Side-chain substitutions in a minibinder directed at a phage protein

The site on this phage protein posed a problem of mixed chemistry. A short alanine-glycine loop between two strands offered mostly backbone, while the surface around it placed nonpolar isoleucines beside acidic side chains. A binder had to fit against this surface without stripping water from polar groups that it could not pair.

Target sequence: MSKKYLITKVIAGEKQGFLKNVTKDGGEWINDHNEALTFLNLKDAENEKELLFSNLGAEHKDIAHIRIIEL

Starting minibinder, 84 residues: MDARFERLARQAAALIAEIFDDPVEVEIQPLPPNPDAPEPEYNVHMQLPRNPSLAFEFDGISERILRLSIRYYERRLARLRAAA

Folding the sequences together gives this model.
Amino acid sequence: MSKKYLITKVIAGEKQGFLKNVTKDGGEWINDHNEALTFLNLKDAENEKELLFSNLGAEHKDIAHIRIIEL
Amino acid sequence: MDARFERLARQAAALIAEIFDDPVEVEIQPLPPNPDAPEPEYNVHMQLPRNPSLAFEFDGISERILRLSIRYYERRLARLRAAA
């Protein structure tokens, strides 16, 4: 019930960090997970993950991984 | 281990080494066969001694994905050089 979720991104092996803020350009990313945007339910995190992936440029879609981390 | 995969992994490392000006160290580990995967999979981990807070971790990648990653770093290096 009190589970927390974060979102991470990796592009071609390079860690981009944790989602801090949602922006029109696909988000702001930060290395410190303590400053990352926290989701309080899985559905909201999944919805945001799908949006983030859909906004990836074509060159990134095959080499990027966007994942939900449960705390 | 497949010699072609090792050659490609070292090619990716050479691109990253040039982008970050770092003598990148590469470790390649073949993974057990995955019956659901169409190609052999590997872990490729890269350490950057001059930038130790950075690490590149290609977990469970195939040759197909490695070739796409090489293209990504080739384009990145080309843009870096054009901006210089």

Nothing was measured in a laboratory; all structures and effects were computed predictions. In the starting model, the binder's third strand (F56, E57 and F58) lay along target residues A12 to E14, and its second helix presented L68, Y72, Y73, R75 and R76 to the loop and its surroundings. Each mutant was made from, and compared with, the best design so far, called the baseline.

With E57Q and Y72R, the binder was predicted to hold the target much less firmly. E57 had formed a backbone hydrogen bond with target G13, and Y72 had rested against target I11, A12, H60 and I63. The mutant could not be placed reliably. Arginine was probably a poor replacement for a ring on this largely nonpolar patch, although neither substitution was tested alone.

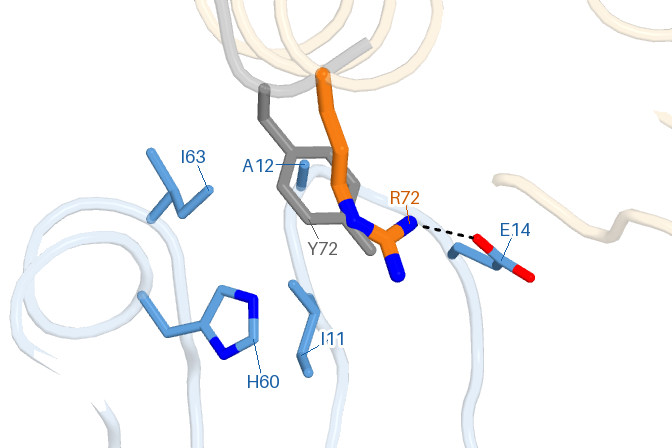
Y72R is shown with target I11, A12, E14, H60 and I63, with the old side chain gray, the new one orange and target residues blue. Here and below, any dashes link polar atoms that lie close in one sampled model; the text follows the consensus of the predictions, so the two can differ.

With E57H and R76Q, the binder was expected to bind less tightly. H57 kept the backbone hydrogen bond to target G13, whereas Q76 made no lasting contact in place of the salt bridge between R76 and target E14. The lost charge pair seemed the likelier cause.

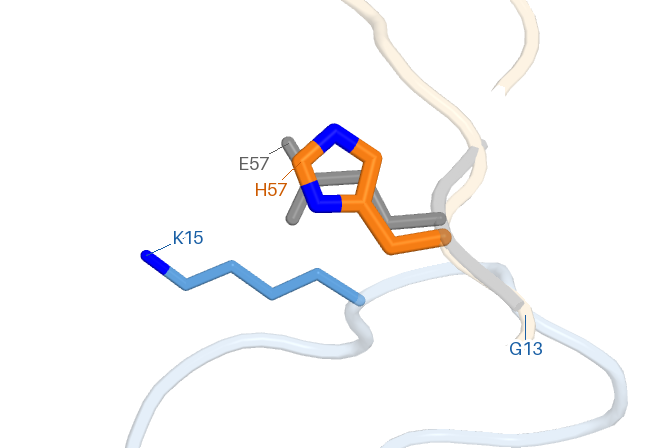
E57H is shown with target G13 and K15.

Assessed for binding to the target, the Y72Q/R75A mutant was computed to bind far less strongly than the baseline. No dependable complex emerged. The substitutions removed both the ring that had covered target I11, A12, H60 and I63 and the salt bridge to target E59, so their costs could not be separated.

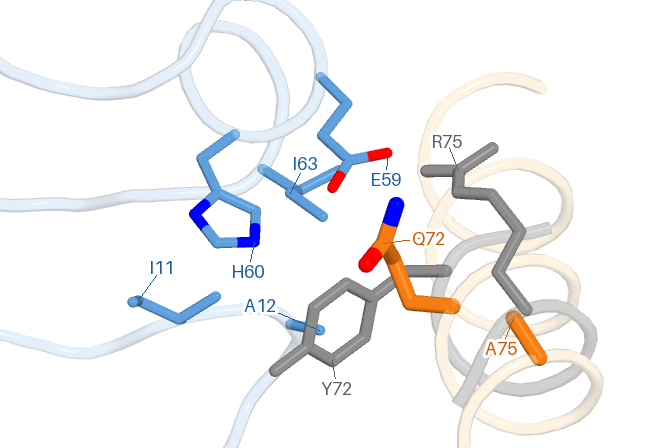
Y72Q and R75A are shown with target I11, A12, E59, H60 and I63.

The S53A/E57D mutant, built from the baseline, was the stronger binder in the prediction, and both substitutions were carried forward. Binder loop residue 53 had no persistent target contact in either form, and the shorter D57 kept the backbone bond to target G13. Binder L68 lost its packing against target I63. These contacts did not explain the gain.

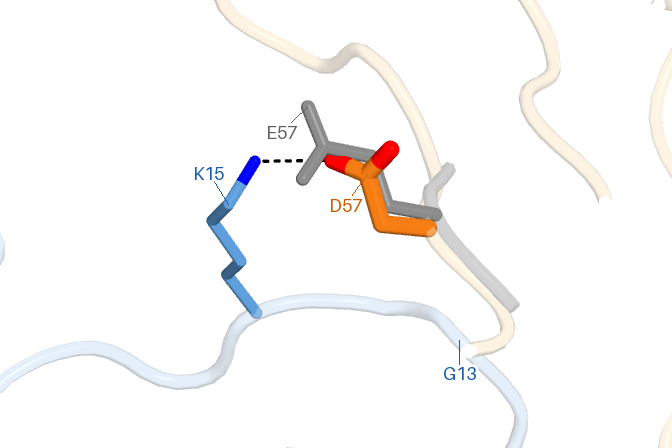
E57D is shown with target G13 and K15.

With F58T and D59Q, the modelled binder held the target less firmly. F58 had lain against target A12 and G13, which the smaller threonine only grazed, and its strand neighbour at position 59 lost a faint contact with target R67. Poorer coverage of the target loop was a plausible cause.

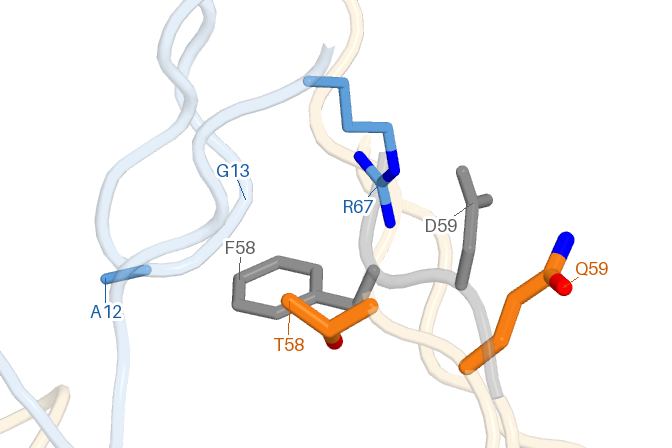
F58T and D59Q are shown with target A12, G13 and R67.

With F56K and R76N, the binder was expected to bind less tightly. F56 had contacted target G13 and E14; lysine kept only E14 and formed a salt bridge with it, while N76 lost the bridge that arginine had made. A charge pair supplied from the strand apparently did not make up for the ring and the arginine together.

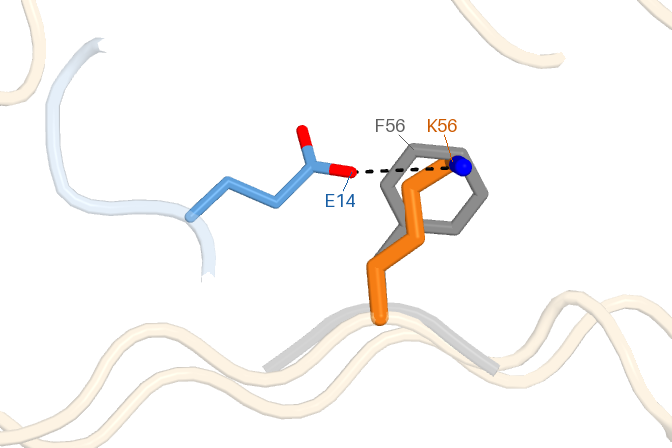
F56K is shown with target E14, with the old binder laid onto the new pose.

The F20A/R64Y mutant was computed to bind the target about as strongly as the baseline and was not retained. In the first helix, alanine gave up a marginal contact with target E14. In the second, tyrosine reduced a salt bridge with target D62 to a light touch, while binder L68 regained target I63. Neither lost interaction appeared essential.

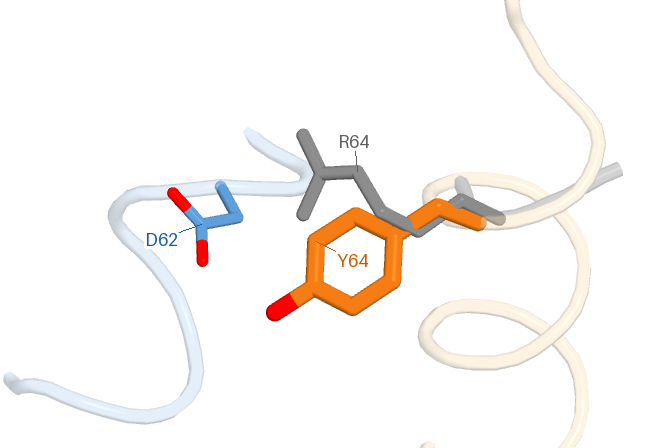
R64Y is shown with target D62.

The F58I mutant was predicted to be neither a stronger nor a weaker binder, and the baseline stood. Isoleucine kept the packing against target G13 but not A12, and binder D57 lost its backbone bond to G13. Possibly in compensation, binder L68 met target I63 and Y72 formed a hydrogen bond to target E14. An aromatic ring was evidently not required at position 58.

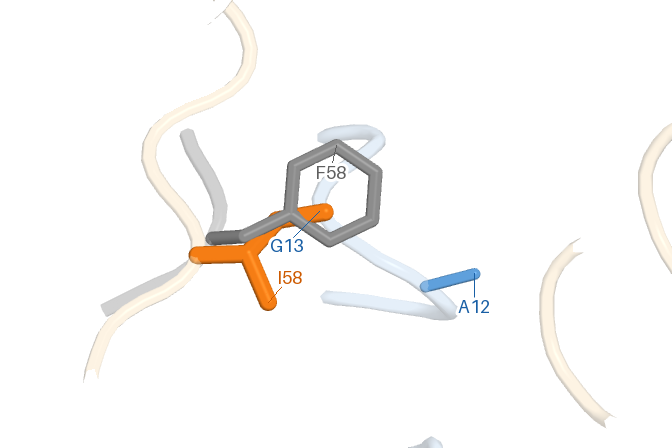
F58I is shown with target A12 and G13.

With F58V and R76Q, the binder was predicted to hold the target far less firmly. Its position on the target became uncertain. Shortening the side chain that had covered target A12 and G13, while removing the charge that had paired with target E14, probably weakened adjacent parts of the interface at once.

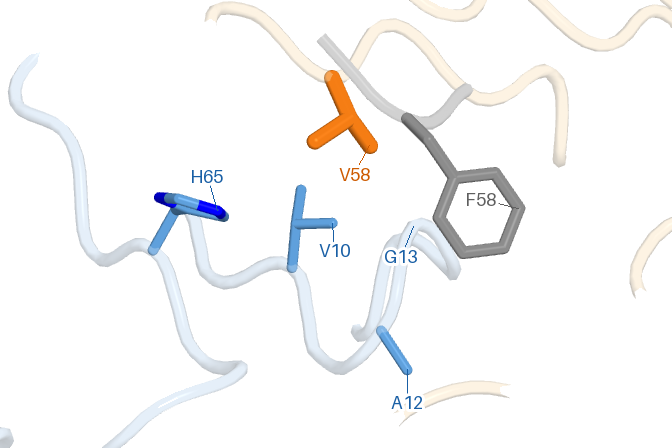
F58V is shown with target V10, A12, G13 and H65.

With F20Y and F58V, the binder was expected to bind much less tightly. Y20 turned a marginal contact with target E14 into a hydrogen bond, but V58 lost target A12 and scarcely reached G13. Valine, like threonine, may have been too short where isoleucine sufficed, although a cost from F20Y could not be excluded.

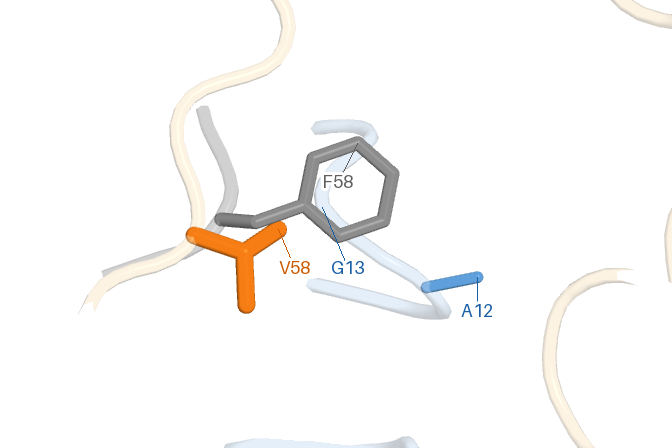
F58V is shown with target A12 and G13.

In computed binding to the target, the F56T/D57Q mutant was weaker than the baseline. T56 stayed against target G13 but lost E14, and Q57 preserved the backbone bond to G13. New contacts from binder L68 to target I63 and from Y72 to target E14 did not offset the change. Reduced nonpolar surface at position 56 or the loss of aspartate at 57 could have been responsible.

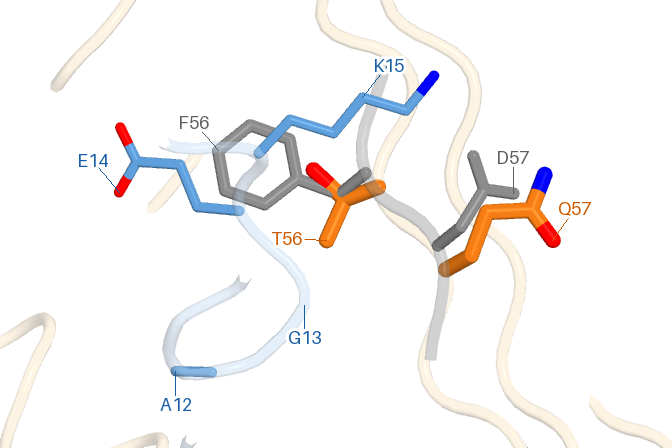
F56T and D57Q are shown with target A12, G13, E14 and K15.

The Y73K/R75F mutant, built from the baseline, was by far the weaker binder in the prediction. It yielded no trustworthy bound arrangement. Y73 had both packed against target A12 and hydrogen-bonded to its backbone, whereas R75 by then only brushed target E59. Loss of the tyrosine therefore seemed the more damaging change.

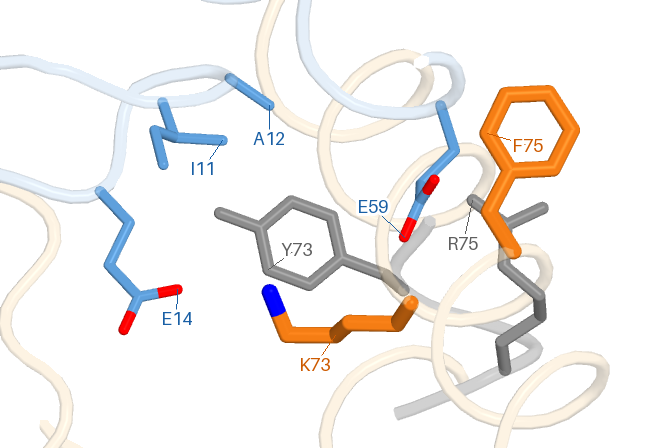
Y73K and R75F are shown with target I11, A12, E14 and E59.

With F56Y and Y73R, the modelled binder held the target much less firmly. Again the complex was poorly defined. F56Y added only a hydroxyl to the ring beside target G13 and E14, while Y73R exchanged the ring on target A12 for a flexible cation. Like lysine, arginine probably could not reproduce tyrosine's combination of a flat surface and a fixed hydroxyl.

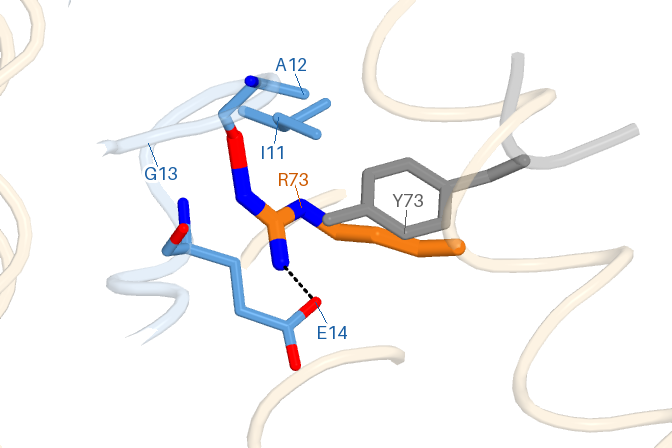
Y73R is shown with target I11, A12, G13 and E14.

With L68Q and R76Y, the binder was expected to bind far less tightly. L68 had leaned on target D62, and R76 had paired with target E14; the new contacts could not be assigned with confidence. The second helix lost a nonpolar side chain and a positive charge, and either could have mattered.

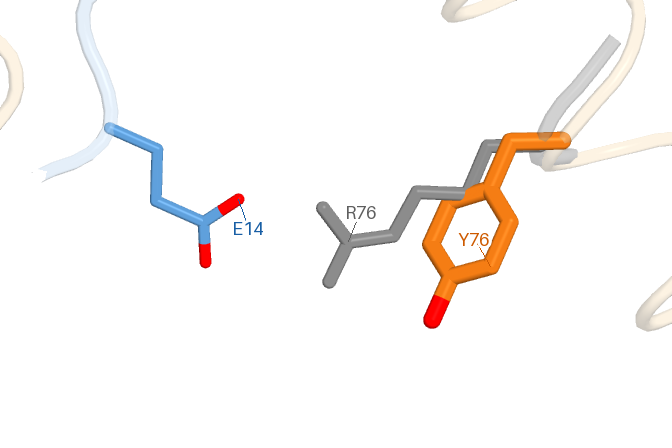
R76Y is shown with target E14, with the mutant laid onto the earlier design's pose.

Assessed alone, R64Y was computed to bind the target about as strongly as the baseline and was not kept. The salt bridge to target D62 again gave way to a glancing contact, and binder L68 again reached target I63. This charge pair seemed dispensable, as surface salt bridges often are because water competes for both partners.

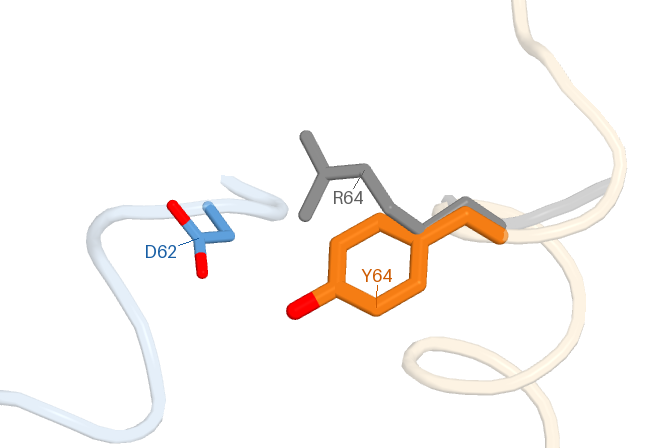
R64Y is shown with target D62.

The F58Q mutant was predicted to be the stronger binder and became the baseline. Glutamine packed against both target A12 and G13, as phenylalanine had, and binder L68 recovered target I63. Unlike threonine, valine and isoleucine, glutamine does not branch next to the backbone. Its reach probably preserved coverage of the loop, and its amide may have suited the polar backbone there, although no new hydrogen bond was seen.

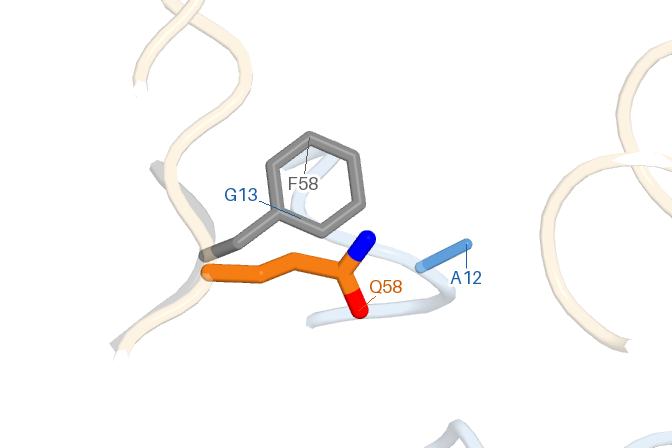
F58Q is shown with target A12 and G13.

With M46I and S69H, the binder was predicted to hold the target much less firmly. Position 46, in the second strand, made no sustained target contact before or after. In the second helix, H69 pressed against target A12 and I63, which serine had only skimmed, but binder Q58 lost its packing on target A12 and G13. The bulkier histidine may have wedged the strand away from the loop.

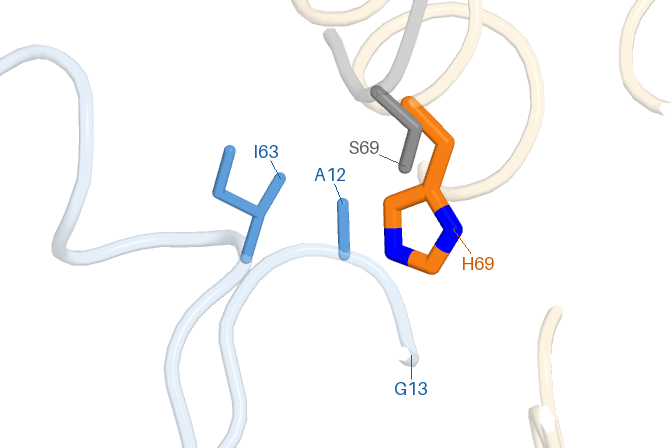
S69H is shown with target A12, G13 and I63.

With A55T and S69H, the binder was expected to bind much less tightly. Binder loop residue 55 traded a slight contact with target G13 for packing against K15, and H69 again met target A12 and I63. However, binder F56, Q58 and I65 lost their packing on target G13, A12 and D62, respectively. The repeated disruption pointed to crowding by histidine, though S69H was never isolated.

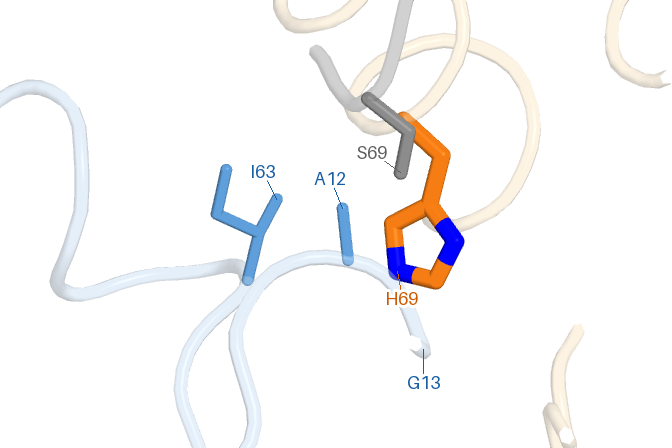
S69H is shown with target A12, G13 and I63.

The F56I/D59N mutant was computed to bind the target more strongly than the baseline, and both substitutions were kept. I56 retained target G13 but released E14, and binder position 59 remained without a stable contact. Binder A55 gained a backbone hydrogen bond to target K15, and Y73 gained packing against target E14. A smaller but still nonpolar residue at 56 may have let its neighbours settle closer, although removing a negative charge through D59N could also have helped.

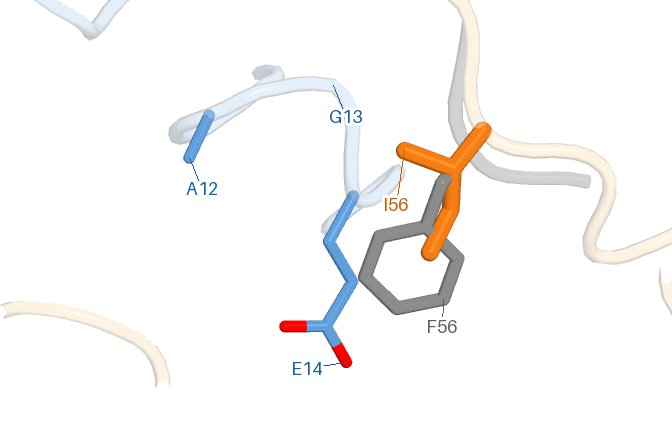
F56I is shown with target A12, G13 and E14.

This mutant was the best design overall. It carried S53A, F56I, E57D, F58Q and D59N, had a confidently modelled interface, and was predicted to bind far better than the starting design.

Final sequence: MDARFERLARQAAALIAEIFDDPVEVEIQPLPPNPDAPEPEYNVHMQLPRNPALAIDQNGISERILRLSIRYYERRLARLRAAA

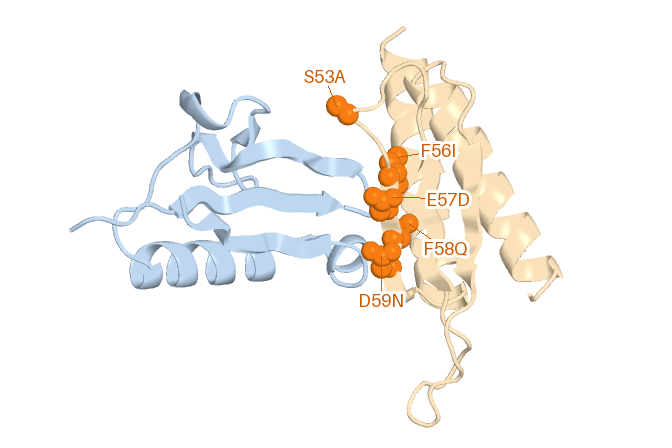
The final complex is shown with the target pale blue, the binder pale orange and the side chains that differ from the start as orange spheres.

Taken together, the predictions favored a second helix carrying tyrosine at 72, against target I11, A12 and I63 and hydrogen-bonded to E14 and Q16; tyrosine at 73, bonded to the backbone of target A12; and arginine at 76, paired with target E14. Every mutant that replaced one of these fared worse, though each also carried a second substitution. Binder L68 and R75 were likewise changed only in unfavorable pairs, whereas the salt bridge from R64 could be spared.

On the third strand, the predictions favored a nonpolar residue at 56 and a side chain at 58 long enough to cover target A12 and G13, with glutamine the best of those tried. Isoleucine at 56 was favored together with N59, and aspartate at 57 together with A53. The changes to avoid were short branched residues at 58, bulk at 69, flexible polar or cationic replacements for the tyrosines, and loss of the positive charge at 76.